Target, a PadR family transcriptional regulator from Curtobacterium: MSTPELREPAFWVLTTLARGRAHGYGIIQSVAELSAGNVALAVTTLYKTLERLESDGLVEGAGDEVTGGRLRRYYALTSAGTRRLEDETERLALKVRALEAGLRRPSVAPGRAVGA

Starting nanobody: EVQLVESGGGLVQPGGSLRLSCAASGFKSDNYYIIGWVRRAPGKGEELVARITSYSGSTYYADSVKGRFTISADISKNTAYLQMNSLRVEDTAVYYCARSDYGDDDYEGPVIWGQGTLVTVSS

Folding the sequences together gives this model.
């Protein structure tokens, strides 16, 4: 296995940042929206994930400001982060295809369609 | 009640050095936070000078201070430090310690401000 699977917090953080730069609270809100409420990141998990992704070169700082009585740091994807997310898309597509093939097997009760 | 107590300001000649300290008390011990300094020169707006994060110690510096100022934190003492070297007359300002906490109770609390520390750089 040359590329480890993205852990779920990393996947959702990167997916949020693919839509544009954001600060931490904005990321938490976007993850909840994008996951249809199925994922709610704890604050400590978010910041540990962001700083690990930054250490890995997938995310970078995209500005700091004092605005509206808040001290905020913004984050954005790097080129490497974008590529990693594209690779993950292909990895997930393979999994979806395998599931769909398995659920259509005639020796078992007809499966439900699995998909988007 | 939360407090930030600042120290280390004063009068210094151009080219000199000062070290500001900001001791925090009353904050929840497991919050993630960002702490740093904002300065106000007479008749000027606020400028975020430097900040450091509690988790990895990631830093930010305003372009006007890069290479001259260094921010650090001693988490065991709940204290942040701003080492200011090669001071210039334009660094003259009131320096406010500023901290924002991020916790599960309040994802983004308001900035808590210190009392302000005057730094005067003059011959």
């Amino acid at each position: 296995m040359s590329t480890p699977e993205l852990r779920e917090p990393a996947f959702w953080v990167l997916t949020t940042l693919a839509r544009g730069r954001a600060h931490g609270y904005g990321i938490i809100q976007s993850v909840a929206e994008l996951s249809a409420g199925n994922v709610a990141l704890a604050v400590t998990t978010l910041y540990k994930t962001l700083e690990r992704l930054e250490s890995d070169g997938l995310v970078e700082g995209a500005g700091d400001e004092v605005t509206g009585g808040r001290l905020r740091r913004y984050y954005a994807l790097t080129s490497a982060g974008t590529r990693r997310l594209e690779d993950e898309t292909e990895r997930l597509a393979l999994k979806v295809r395998a599931l769909e093939a398995g659920l259509r097997r005639p020796s078992v009760a007809p499966g439900r369609a699995v998909g988007a | 009640e939360v407090q930030l107590v600042e120290s280390g300001g004063g009068l210094v000649q151009p080219g000199g050095s000062l070290r500001l300290s900001c001791a925090a008390s009353g904050f929840k011990s497991d919050n993630y936070y960002i702490i740093g300094w904002v300065r106000r020169a007479p008749g000027k707006g606020e400028e975020l000078v430097a900040r450091i994060t509690s988790y990895s110690g990631s830093t930010y510096y305003a372009d006007s201070v890069k290479g001259r100022f260094t921010i650090s934190a001693d988490i065991s003492k709940n204290t942040a430090y701003l080492q200011m070297n090669s001071l210039r007359v334009e660094d003259t300002a009131v320096y406010y310690c500023a901290r924002s906490d991020y916790g599960d109770d309040d994802y983004e609390g308001p900035v808590i401000w210190g009392q302000g520390t005057l730094v005067t750089v003059s011959s």

The target site comprised helical residues (Tyr25, Val43, Thr44, Tyr47, Lys48, Glu51, Glu54), strand residues (Asp64 to Val66, Arg70 to Arg73, Tyr75) and the loop residues Ala42 and Gly69. All structures and effects on binding were computed predictions, not measurements. Numbering ran sequentially along each chain and followed no antibody scheme.

The first candidate changed nanobody aspartate 104 to tyrosine in CDR3. The aspartate had no assignable contacts, because the starting baseline could not be placed reliably on the target. The predicted affinity conferred by the mutation trailed that of the baseline. Placement remained uncertain, so contacts offered no explanation.

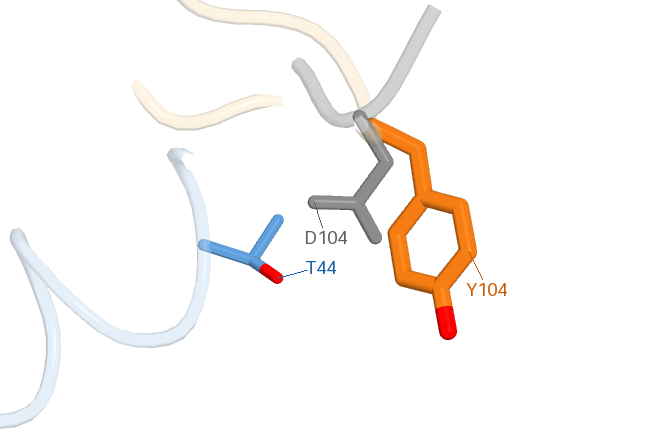
Aspartate 104 to tyrosine near target Thr44, with the old side chain gray, the new one orange and target residues blue. Throughout, dashed lines are the polar contacts of just the one model drawn; only those that persist from model to model count as bonds in the text.

The next candidate changed isoleucine 34 to methionine in CDR1, again from an undefined pose. The prediction was a large improvement, and this became the baseline. Met34 packed against target Leu71, Arg72 and Arg73. Its flexible, unbranched side chain probably fitted along this strand better than the β-branched isoleucine.

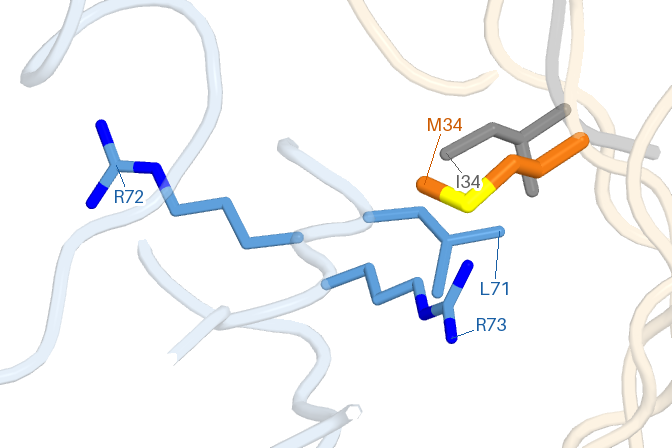
Isoleucine 34 to methionine, with target Leu71, Arg72 and Arg73.

In CDR3, glycine 103, which grazed target Val43, was changed to valine. The mutation was flagged for a large predicted affinity loss. Val103 made no stable contact. Binder Tyr102 gained packing on target Val43 but lost its hydrogen bond to the target Leu71 backbone, and binder Glu108 stopped packing on target Arg70 and Arg72. This suggested that the added side chain distorted the loop.

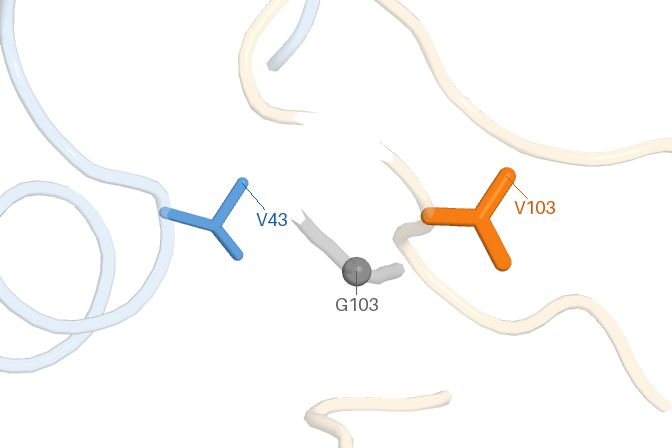
Glycine 103 to valine, with target Val43.

Methionine 34, which lay against target Leu71, Arg72 and Arg73, was changed to tryptophan. Relative to the baseline, this was predicted to be highly detrimental to binding. No reliable pose remained, perhaps because the rigid indole was too bulky for the space beside the strand.

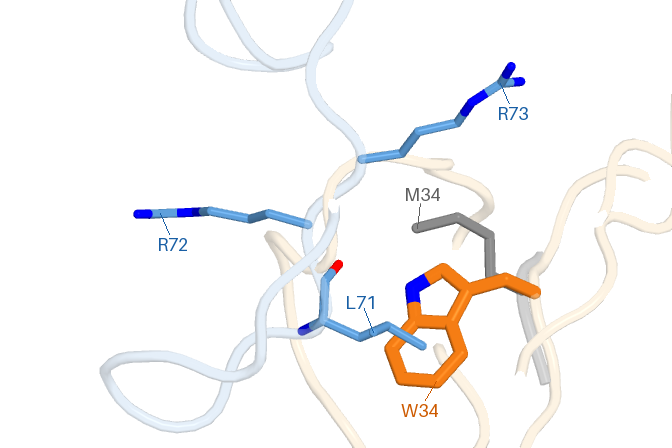
Methionine 34 to tryptophan, with target Leu71, Arg72 and Arg73.

Serine 100 in CDR3, hydrogen-bonded to the backbone of target Leu71, was changed to isoleucine. The variant was expected to bind far worse. It could not be placed with confidence. Isoleucine removed the hydroxyl and probably crowded a close approach to the target backbone.

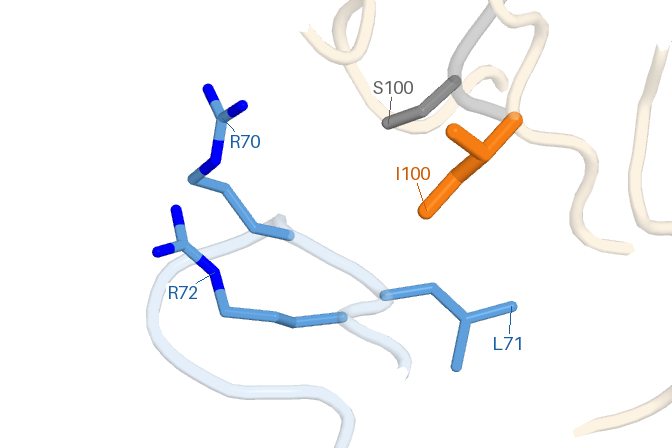
Serine 100 to isoleucine, with target Arg70, Leu71 and Arg72.

Another candidate changed methionine 34 to tyrosine, replacing the side chain that rested on target Leu71 to Arg73. Its computed affinity fell far below that of the baseline. As with tryptophan, the pose became uncertain, consistent with a space that suited a pliable chain better than a ring.

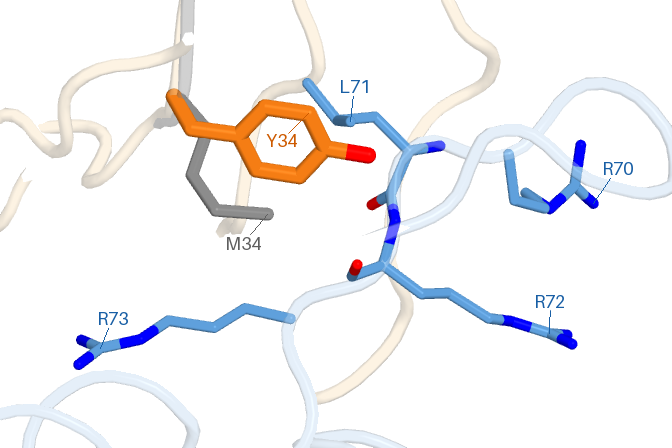
Methionine 34 to tyrosine, with target Arg70 to Arg73.

Aspartate 104, then in marginal contact with target Val43, was changed to asparagine. Predicted affinity declined from the baseline. Asn104 packed against and hydrogen-bonded to target Thr44, and binder Tyr55 gained packing on target Glu51. These added contacts did not explain the decline, although the similar size of the two side chains suggested that the negative charge mattered.

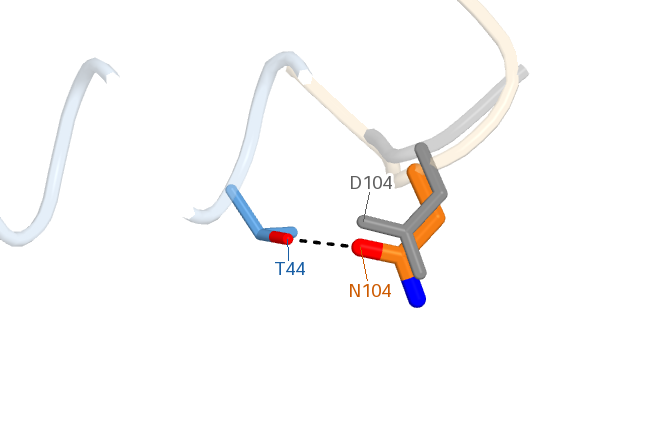
Aspartate 104 to asparagine, with target Thr44.

Serine 100, with its hydrogen bond to the target Leu71 backbone, was next changed to leucine. The calculation flagged a large affinity loss. The nanobody again had no dependable pose. Since leucine is not β-branched, bulk or the missing hydroxyl seemed the likelier problem.

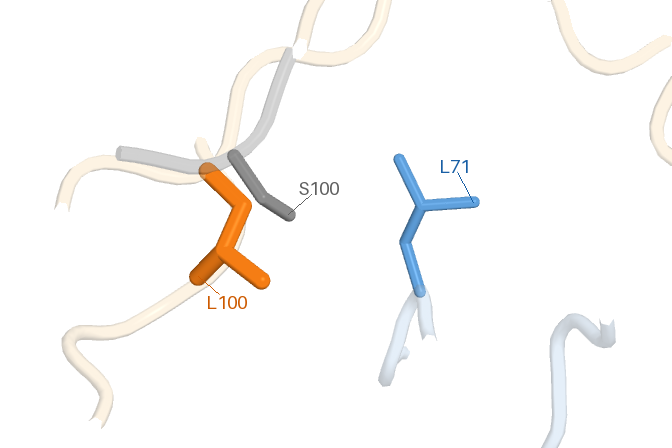
Serine 100 to leucine, with target Leu71.

Proline 110 in CDR3, which brushed target Gly69 and Arg70, was changed to threonine. The mutation was predicted to benefit binding and joined Met34 in the baseline. Thr110 only skimmed target Gly69, while binder Glu108 lost a backbone hydrogen bond to target Arg70 and its packing on target Arg72. The contacts did not account for the gain, which may have come from releasing the backbone constraint of proline.

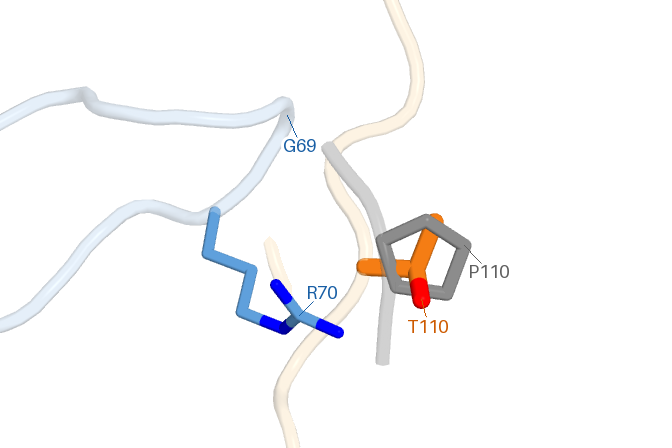
Proline 110 to threonine, with target Gly69 and Arg70.

Glutamate 108 in CDR3, which packed on target Tyr25 and Arg70 and formed a salt bridge with the latter, was changed to histidine. The variant was modelled as binding far worse. Its pose was unresolved, plausibly because a mostly neutral imidazole could not replace the carboxylate paired with the arginine.

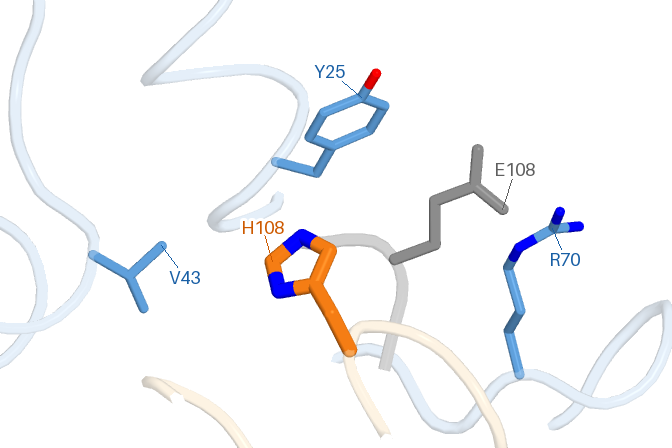
Glutamate 108 to histidine, with target Tyr25, Val43 and Arg70.

Aspartate 104 to tyrosine was then examined on the updated baseline, where the aspartate hydrogen-bonded to the backbone of target Val43. The predicted affinity trailed that of the baseline by a wide margin. Tyr104 found no steady partner. Binder Met34 lost its packing on target Arg72, binder Glu108 its packing on target Arg70, and binder Tyr102 its hydrogen bond to target Leu71. Exchanging a short acid for a large ring apparently unsettled the wider interface.

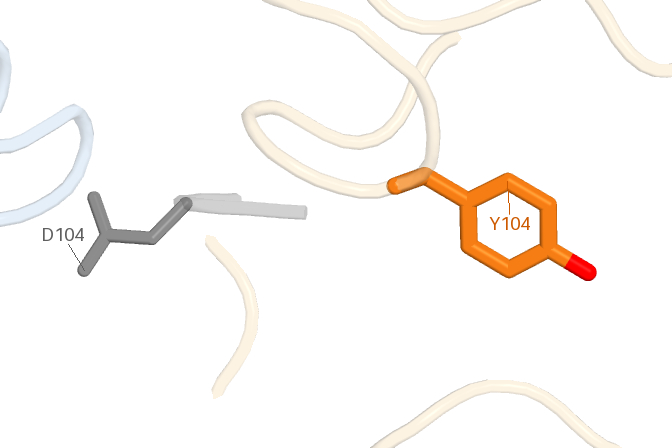
Aspartate 104 to tyrosine, with no target residue near enough to be drawn.

Glycine 103, still in light contact with target Val43, was changed to isoleucine. The prediction was a steep decline from the baseline. Ile103 touched the same residue just as lightly, so contacts did not explain the result. Together with the valine variant, it suggested that the loop needed a conformation open to glycine but difficult for β-branched residues.

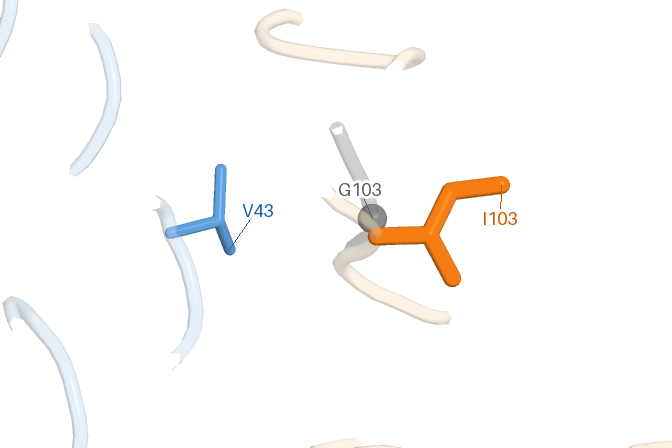
Glycine 103 to isoleucine, with target Val43.

Serine 100, which only grazed target Leu71 in this baseline, was changed to valine. The mutation was flagged for a predicted affinity loss. Val100 packed on target Leu71, but binder Met34 lost its packing on target Arg72, and the backbone hydrogen bond between binder Val111 and target Gly69 disappeared. The penalty was milder than those of the larger isoleucine and leucine on the earlier baseline, consistent with limited room.

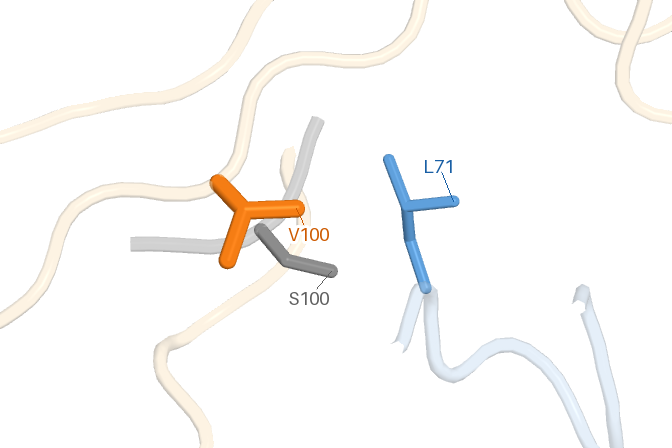
Serine 100 to valine, with target Leu71.

Tyrosine 107 in CDR3, which packed against target Tyr25 and Val43, was changed to proline. This was expected to benefit binding, and it was carried into the baseline. Pro107 retained only the packing on target Tyr25. Proline rings sit well against aromatic faces, and this one may also have stiffened the loop in a useful shape.

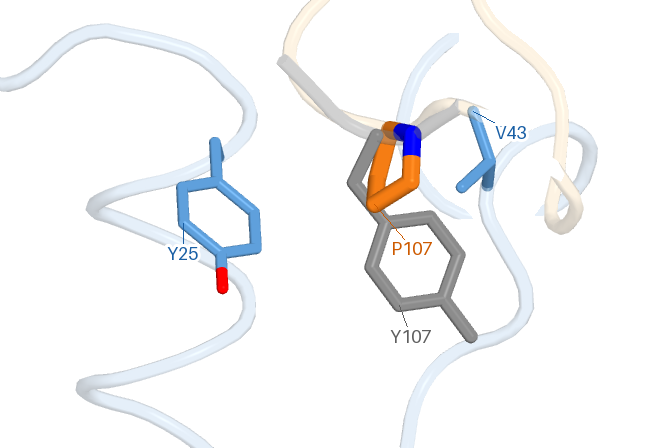
Tyrosine 107 to proline, with target Tyr25 and Val43.

Threonine 110, at the fringe of target Gly69 and Arg70, was changed to glutamate. The variant was predicted to bind about equally well, and threonine was kept. Glu110 made the same faint contacts and no salt bridge with target Arg70, suggesting that the side chain here contributed little directly.

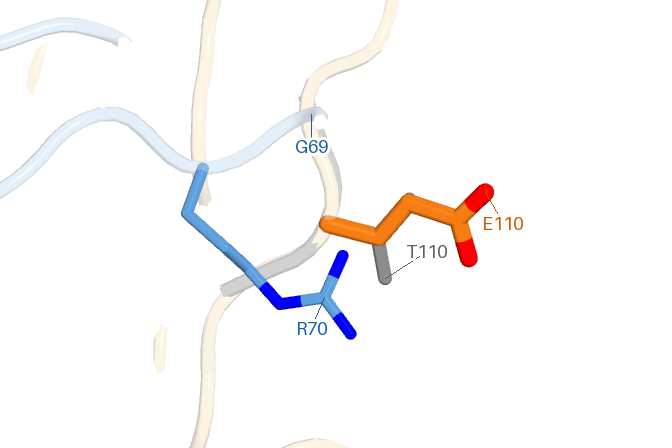
Threonine 110 to glutamate, with target Gly69 and Arg70.

Aspartate 104, which now packed on target Val43 and hydrogen-bonded to its backbone, was changed to leucine. The computed affinity fell well short of the baseline, a large loss. Leu104 held no lasting contact, and binder Tyr55 lost its packing on target Tyr47 and Lys48. Like tyrosine and asparagine, leucine lacked the carboxylate, which probably helped to seat this part of the loop.

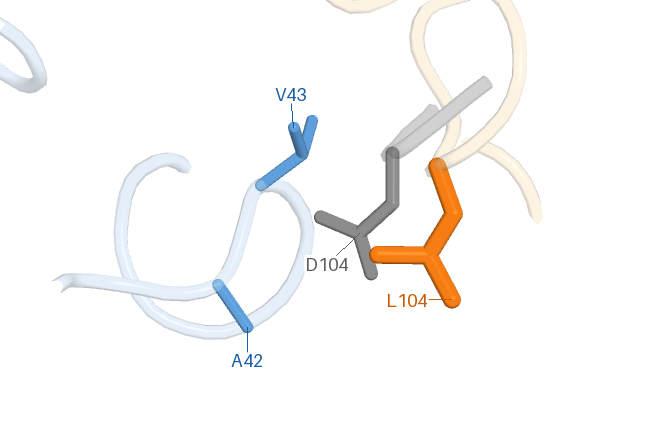
Aspartate 104 to leucine, with target Ala42 and Val43.

The best design combined isoleucine 34 to methionine, proline 110 to threonine and tyrosine 107 to proline. Its interface was modelled with confidence, and it was predicted to bind far better than the starting nanobody.

Final sequence: EVQLVESGGGLVQPGGSLRLSCAASGFKSDNYYMIGWVRRAPGKGEELVARITSYSGSTYYADSVKGRFTISADISKNTAYLQMNSLRVEDTAVYYCARSDYGDDDPEGTVIWGQGTLVTVSS

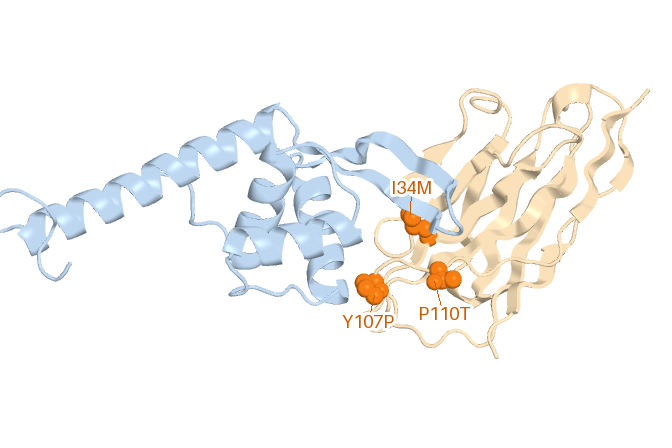
The final complex, with the target pale blue, the binder pale orange and the side chains that differ from the start as orange spheres.

Overall, the predictions favored a binder that fitted closely along target Gly69 to Arg73. On the binder, this meant a flexible methionine at 34, an acidic Glu108 opposite target Arg70, and hydrogen bonds from Tyr102 and the Val111 main chain to the target backbone. In CDR3, they favored a small serine at 100, glycine at 103, aspartate at 104 beside target Val43 and proline at 107 against target Tyr25, with either threonine or glutamate at 110.

Other modelled contacts were not tested by mutation. Binder Tyr32, Tyr55 and Tyr102 packed on target Tyr47, and binder Arg51 formed a salt bridge with target Asp64, although it lay near the like-charged target Arg73. Binder Ser56 and Ser58 hydrogen-bonded to target Glu51 and Arg73, respectively, while framework Val38, Leu48 and Trp113 covered the target strand from Asp64 to Val66.

In the binder, the predictions disfavored isoleucine or large aromatic rings at 34, branched hydrophobic residues at 100 and 103, proline at 110, and loss of the carboxylate at 104 or 108.